User: The target is a 5-carboxymethyl-2-hydroxymuconate isomerase from Alphaproteobacteria, and the site is a patch of helices with an adjoining loop.

Target sequence: MPNVKLYIDDSRYAEARPRISALLPGLRDMLCARLEVDRAACQLAVLPVLALPDQPGINAELHVLPRASRSRDRLEAVAAELRTLLAQDSGLTVAVRIVTLDAATYVALK

Starting nanobody: ELQLVESGGGLVQAGGSLTVSCAASGDISRVYFSGWSRQAPGKERELVAEISKTGILLYADTVKGRFTISRDNAKNTLYLQMNSLKPEDTAMYYCAAGGMGRKGKLVYHWGQGTQVTVSG

Predicted structure:
Amino acid sequence: MPNVKLYIDDSRYAEARPRISALLPGLRDMLCARLEVDRAACQLAVLPVLALPDQPGINAELHVLPRASRSRDRLEAVAAELRTLLAQDSGLTVAVRIVTLDAATYVALK
Amino acid sequence: ELQLVESGGGLVQAGGSLTVSCAASGDISRVYFSGWSRQAPGKERELVAEISKTGILLYADTVKGRFTISRDNAKNTLYLQMNSLKPEDTAMYYCAAGGMGRKGKLVYHWGQGTQVTVSG
């Protein structure tokens, strides 16, 4: 399942928040469609953080479980889509990182 | 209600080119991705190419550099340009598009397919 956190530079958060908030439902559905999960399996949150001024304004972090359908090319395409949507919406520089978890040791209680 | 109709399949010699089209009878701009899959006799259906809502492209390794997917939103049409065709490209080519359904489930829309046969 995807667990998604969008770390946004706190100094830019108030300016960006209304548009990012409006974008979140569509981002979740895009991620669900591209990663082939039901809506309930996608956790998506925005976190304002103290950041350095020479870093991207948004750092998106995705943790996913491995699946055969989640090839490196598929994950790169998902990362590119997410980066494009966030950059277009916010006007901020966006970095995206996707990490595949070890299914044998990963634990989540919902 | 999205319907997809493929056209442009046919017989072509190895090394040749062919373009297949997929006309949509609904608003294709509302889907999260669209693309082409193919199924050869005795094989499972496989992804060929996809284009996302924002235009991000994904190709199967077996077609990279030879095939080009494109989308014309004004005409509501998806294209697959196939160059340097090989006999192993022989398959039924299906247009597909995906979205999220009512209960947050992935829903696929498929066309009926168009046959591409590569001889020689």
């Amino acid at each position: 399942m995807p667990n998604v956190k969008l770390y946004i530079d706190d100094s830019r958060y108030a300016e960006a928040r209304p548009r990012i908030s409006a974008l979140l439902p569509g981002l979740r559905d895009m991620l669900c469609a591209r990663l082939e999960v039901d809506r309930a399996a996608c956790q998506l949150a925005v976190l304002p953080v103290l950041a350095l001024p020479d870093q991207p304004g948004i750092n998106a972090e995705l943790h996913v479980l491995p699946r055969a359908s989640r090839s490196r090319d598929r994950l790169e395409a998902v990362a590119a889509e997410l980066r494009t949507l966030l950059a277009q919406d916010s006007g901020l520089t966006v970095a995206v990182r996707i990490v595949t978890l070890d299914a044998a040791t990963y634990v989540a209680l919902k | 209600e999205l319907q997809l109709v493929e056209s442009g399949g046919g017989l072509v010699q190895a090394g040749g080119s062919l373009t297949v089209s997929c006309a949509a009878s609904g608003d294709i701009s509302r889907v999260y991705f669209s693309g082409w899959s193919r199924q050869a006799p005795g094989k499972e259906r496989e992804l060929v190419a996809e284009i996302s809502k924002t235009g991000i492209l994904l190709y199967a390794d077996t077609v990279k550099g030879r095939f080009t997917i494109s989308r014309d939103n004004a005409k509501n049409t998806l294209y697959l340009q196939m160059n340097s065709l090989k006999p192993e490209d022989t398959a039924m080519y299906y247009c597909a598009a995906g979205g999220m359904g009512r209960k947050g489930k992935l829903v696929y829309h498929w066309g009926q397919g168009t046959q591409v046969t590569v001889s020689g």

How do they meet?

Expert: All structures and binding effects here come from computation, not experiment. Numbering runs sequentially along each chain, with no antibody scheme. The binder's CDR1 rests on the target helix spanning Asp29 to Arg34, CDR2 meets the helical stretch from Asp73 to Leu85, and CDR3 reaches the Glu36 to Asp38 loop and neighbouring Arg39.

User: What does Y32N+K105H do to the binder?

Expert: Predicted affinity falls sharply. In CDR1, Tyr32 lies against target Asp29, Met30 and Ala33, while CDR3's Lys105 forms a salt bridge with target Asp38. The candidate has no reliable structure, but a smaller asparagine and a mostly neutral histidine could weaken both patches.

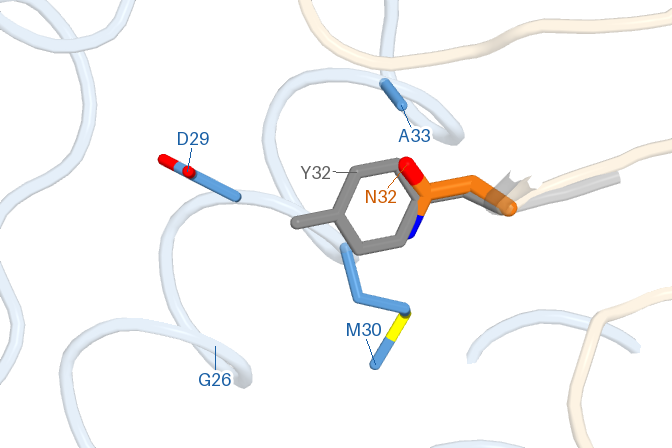
Y32N laid onto the earlier pose, with the old side chain gray, the new one orange, and target residues including Asp29, Met30 and Ala33 blue. The close-ups each come from a single predicted structure, whose polar contacts are dashed; a bond that most other predictions lack is treated as absent in the text.

User: And T54F+M100V?

Expert: Predicted affinity is essentially unchanged, so the starting design stays. In CDR2, Phe54 trades threonine's hydrogen bonds to target Glu81 for packing against Leu23 and Gly26. In CDR3, Val100 keeps target Cys32 but exchanges Asp29 and Ala33 for Arg39. Binder Tyr32 also replaces Ser52 in bonding to Glu81. Gains and losses may cancel.

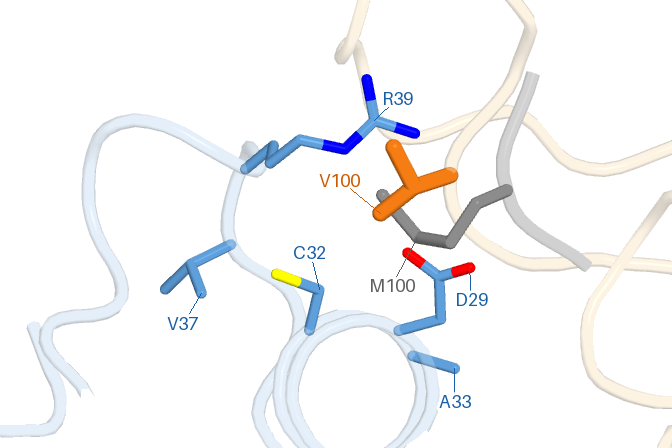
M100V beside target Asp29, Cys32, Ala33 and Arg39.

User: How about F33Q+L58Q?

Expert: This pair is expected to hurt. CDR1's Phe33 contacts target Ala33 and Arg34, and CDR2's Leu58 contacts target Asp73 and Arg74. The glutamines cannot be placed with confidence; polar amides may cover these surfaces less well.

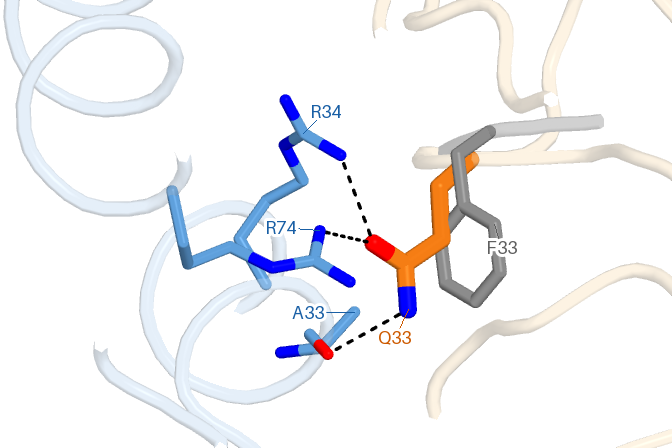
F33Q near target Ala33, Arg34 and Arg74.

User: What happens with T54I+I56R?

Expert: The modelled interaction gets much weaker, and the binding geometry is uncertain. Isoleucine lacks the hydroxyl that Thr54 offers target Glu81. Arginine brings length and charge where CDR2's Ile56 fits against target Ala77, Ala80 and Glu81. Either could be responsible.

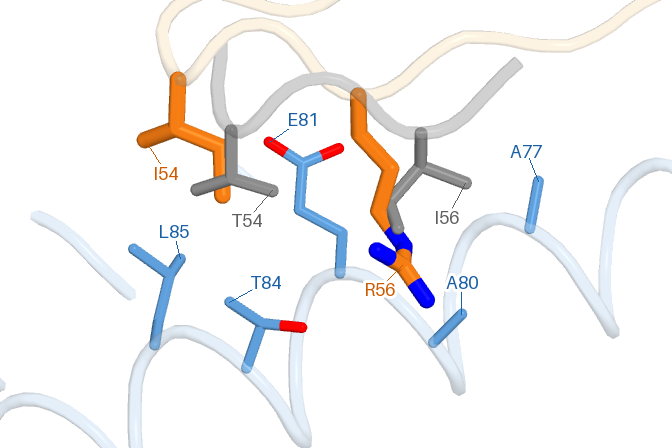
T54I+I56R facing target Ala77, Ala80, Glu81 and Leu85.

User: And Y32F+Y59Q?

Expert: Predicted affinity is lower. Phe32 keeps tyrosine's packing partners, while CDR2 position 59 goes from grazing target Asp73 to no lasting contact. Binder Phe33 loses target Ala33 and binder Leu58 loses target Arg74, so the cost may be indirect.

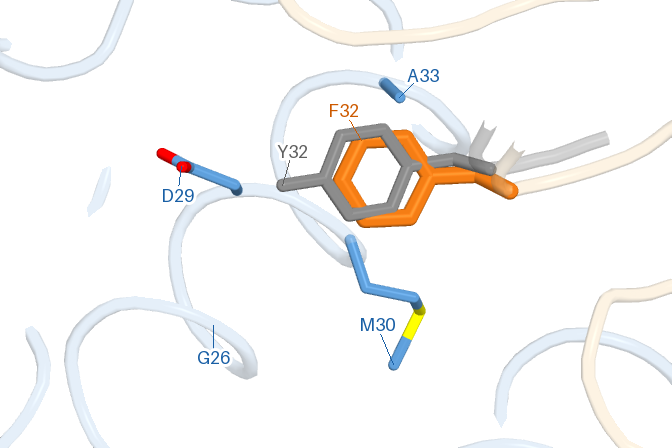
Y32F beside target Asp29, Met30 and Ala33.

User: What about S52H+I56E?

Expert: Predicted affinity drops steeply. CDR2's small Ser52 hydrogen-bonds to target Glu81, which Ile56 also touches. No dependable arrangement emerges for the candidate, but histidine may crowd this spot, and glutamate may repel Glu81.

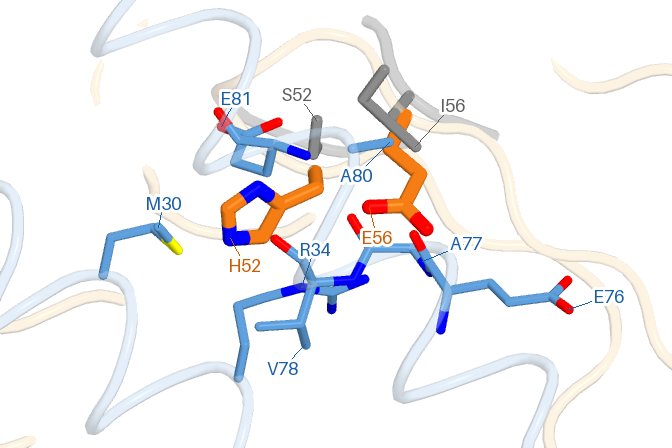
S52H+I56E laid onto the earlier pose, near target Ala77, Ala80 and Glu81.

User: How does L58W+G104E fare?

Expert: The modelled interaction gets weaker. Trp58 retains leucine's partners and adds a hydrogen bond to target Asp73. In CDR3, Glu104 replaces glycine's backbone hydrogen bond to target Arg39 with packing and a salt bridge. These contacts look favorable and do not readily explain the loss.

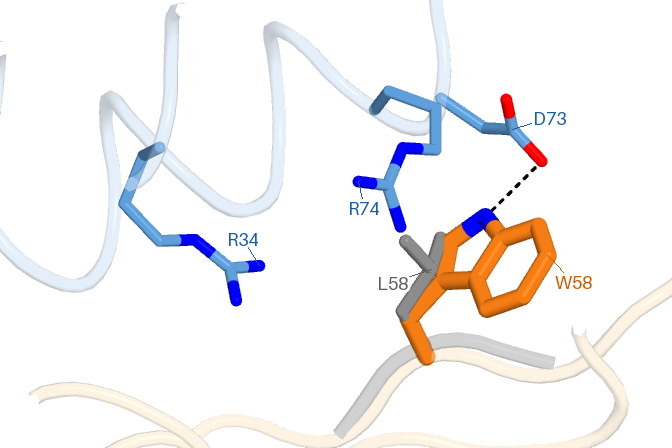
L58W beside target Arg34, Asp73 and Arg74.

User: And F33Y+M100N?

Expert: Predicted affinity is far lower, with no trustworthy placement. Tyrosine adds a hydroxyl to the ring lying on target Ala33 and Arg34. Asparagine is shorter and more polar than Met100, so it may fail to span target Asp29, Cys32 and Ala33.

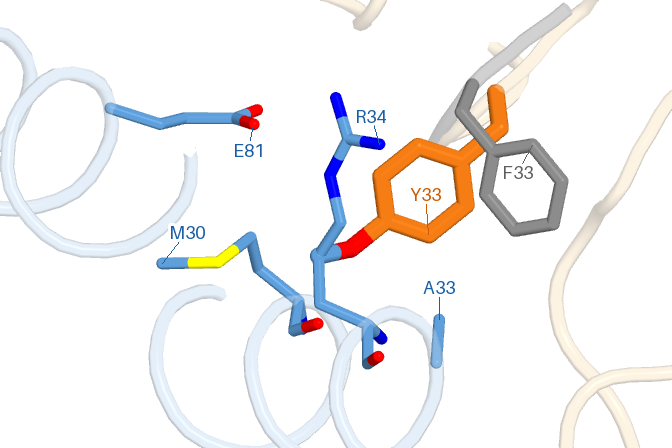
F33Y among target Met30, Ala33, Arg34 and Glu81.

User: What does Y32N+L58D do?

Expert: It is expected to hurt badly. Tyr32's ring on target Asp29, Met30 and Ala33 and Leu58's hydrocarbon on Asp73 and Arg74 both give way to small polar groups. Their contacts are unresolved, though Asp58 might repel Asp73.

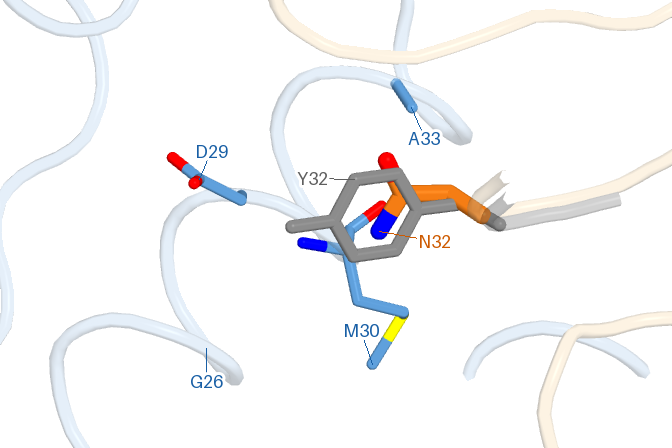
Y32N near target Gly26, Asp29, Met30 and Ala33.

User: How about K105S+L106R?

Expert: Predicted affinity rises, making this the best design so far. Ser105 gives up the salt bridge to target Asp38. At neighbouring position 106, leucine touches target Ala33 and Glu36, whereas arginine lies along Glu36 and Val37. Binder Gly101 gains a backbone hydrogen bond to target Arg39, while binder Tyr108 loses its bond to Glu36. A better fit along the loop may outweigh the losses.

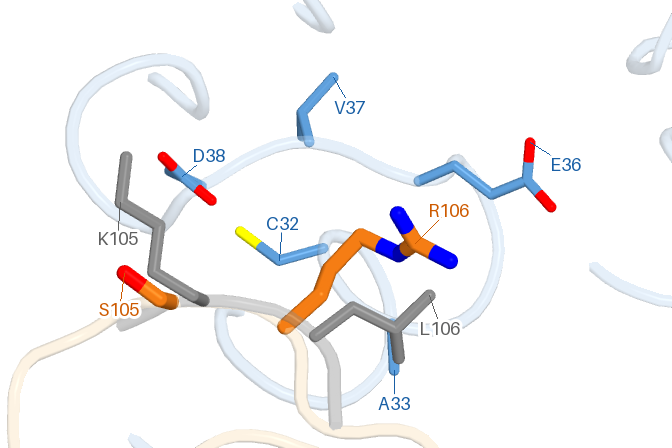
K105S+L106R beside target Ala33, Glu36, Val37 and Asp38.

User: From that design, what does F33W+G101D do?

Expert: The modelled interaction gets stronger, and both substitutions carry forward. Trp33 meets the same target residues as phenylalanine, Ala33 and Arg34, perhaps covering them more fully with its larger ring. CDR3's Asp101 loses glycine's backbone bond and only brushes target Arg39, though their opposite charges could help. Neither substitution can be credited alone.

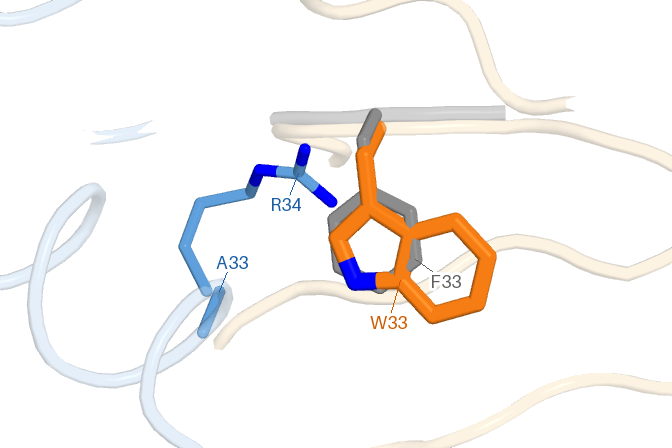
F33W against target Ala33 and Arg34.

User: And Y32F+G99Y?

Expert: Predicted affinity falls a long way. Phe32 again keeps tyrosine's partners. CDR3's Gly99 skims target Ala33, but Tyr99 finds no stable partner, and binder Arg30 loses a salt bridge to target Asp29. A bulky ring might distort CDR3, although the contacts leave the size of the drop unexplained.

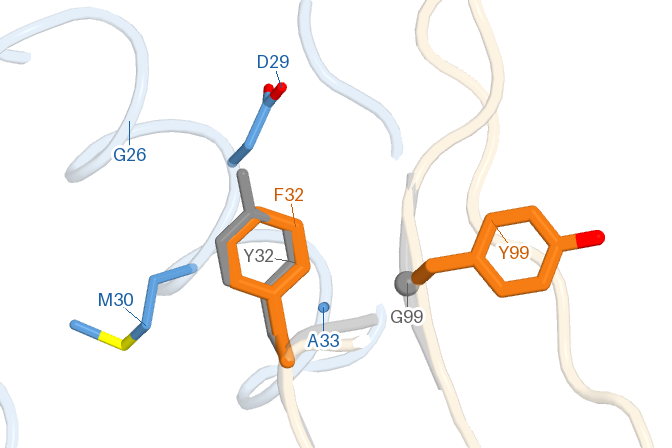
Y32F+G99Y near target Asp29, Met30 and Ala33.

User: What about W33Y+L58W?

Expert: This candidate is expected to hurt. Tyr33 still meets target Ala33 and Arg34, with a smaller ring. Trp58 again hydrogen-bonds to target Asp73, but the binder's framework Lys64 loses its salt bridge to that residue. Reduced coverage or the lost charge pair could matter.

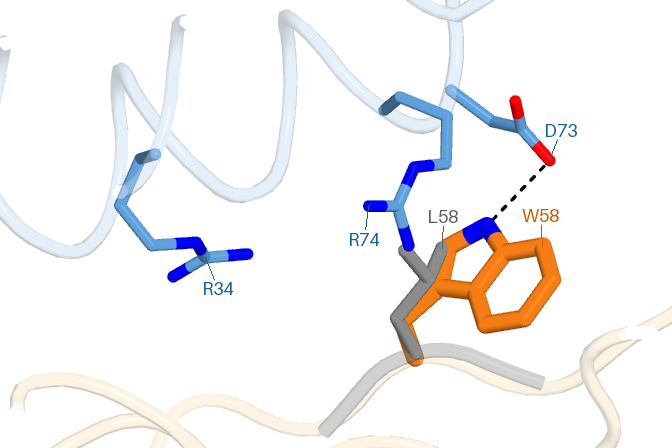
L58W facing target Arg34, Asp73 and Arg74.

User: How does L58I+K103L compare?

Expert: Predicted affinity is lower. Ile58 keeps target Arg74 but shifts from Asp73 to Ala77, suggesting that branching matters here. CDR3 position 103 hardly reaches target Arg39 with either side chain. A new salt bridge between binder Arg106 and target Asp38 does not rescue the candidate.

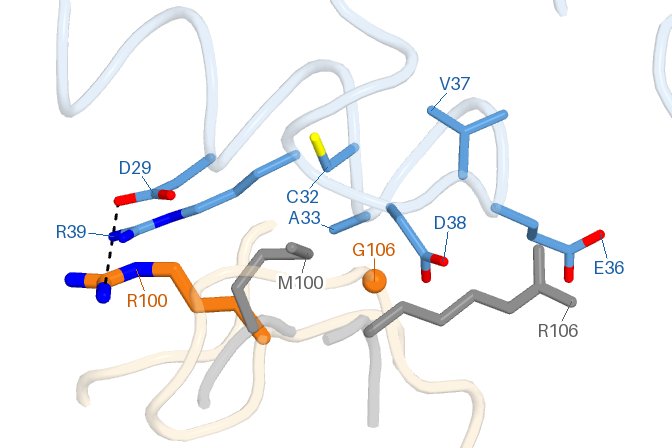
L58I beside target Asp73, Arg74 and Ala77.

User: And M100R+R106G?

Expert: The modelled interaction gets far weaker. In the best design so far, Met100 touches target Asp29, Cys32, Ala33, Asp38 and Arg39, while Arg106 lies on target Glu36 and Val37 and hydrogen-bonds to the Glu36 backbone. The candidate's geometry is uncertain, but Arg100 could repel Arg39, and glycine removes the side chain at 106 entirely.

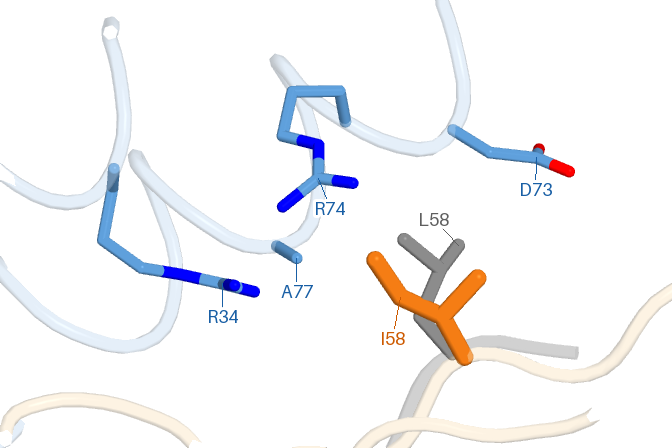
M100R+R106G near target Cys32, Ala33, Glu36, Val37 and Arg39.

User: What does S105K+R106F do?

Expert: Predicted affinity is higher, and both substitutions are kept. Lys105 restores the salt bridge to target Asp38. Phe106 loses arginine's bond to the Glu36 backbone, but keeps its loop packing and backbone bond to Asp38, adds target Ala33, and removes a positive charge near target Arg67. Binder Trp33 also gains a hydrogen bond to the Ala33 backbone. Packing and charge matching plausibly both contribute.

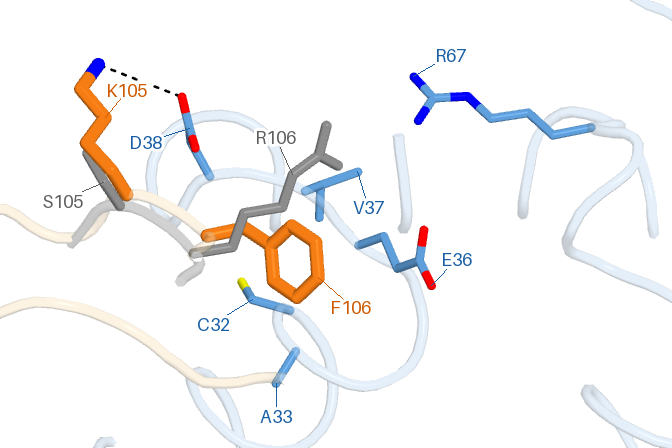
S105K+R106F among target Ala33, Glu36, Val37, Asp38 and Arg67.

User: And G104P+K105S?

Expert: Predicted affinity falls sharply. Pro104 preserves glycine's backbone bond to target Arg39, but Ser105 loses the Asp38 salt bridge, and binder Trp33 loses its bond to target Ala33. Since K105S also appears in an improved candidate, proline's rigidity is a suspect, though the surrounding residues differ.

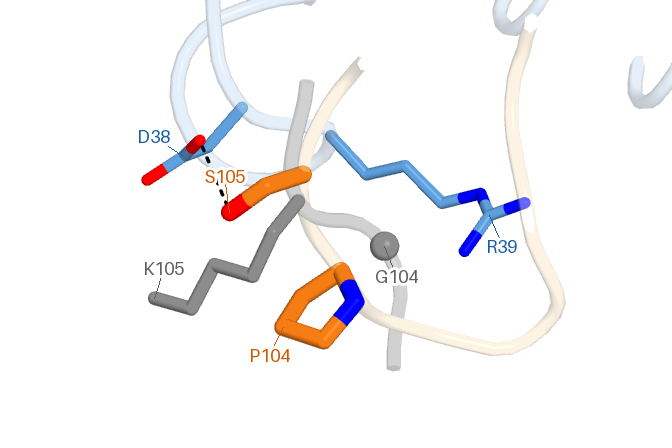
G104P+K105S beside target Asp38 and Arg39.

User: Which design is best overall?

Expert: The one reached with S105K+R106F. It differs from the start by F33W+G101D+L106F, and its predicted affinity is much higher, with a confidently modelled interface.

Its sequence: ELQLVESGGGLVQAGGSLTVSCAASGDISRVYWSGWSRQAPGKERELVAEISKTGILLYADTVKGRFTISRDNAKNTLYLQMNSLKPEDTAMYYCAAGGMDRKGKFVYHWGQGTQVTVSG

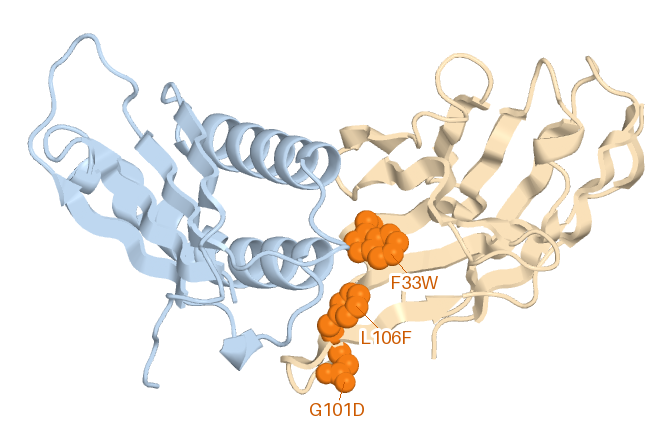
The whole final complex, with the target pale blue, the binder pale orange, and side chains that differ from the start as orange spheres.

User: What does this target want from a binder?

Expert: The predictions favor large aromatic or nonpolar side chains around target Ala33: binder Tyr32, Trp33, Met100 and Phe106. Along the adjoining stretch, they favor glycine at 104, bonded to the target Arg39 backbone, and, alongside Phe106, lysine at 105 paired with target Asp38. In CDR2, they favor small hydroxyl side chains at 52 and 54 facing target Glu81, with Ile56 and Leu58 packing along that helix. Binder Glu50 pairs with target Arg34 and Arg74, although no candidate varies it.

The predictions disfavor candidates that put small polar or charged residues at 32, 56, 58 or 100, or that replace Gly99 or Gly104, and an extra hydrogen bond or salt bridge is no assurance of a gain. Because the substitutions come in pairs, each preference at a single position remains an inference.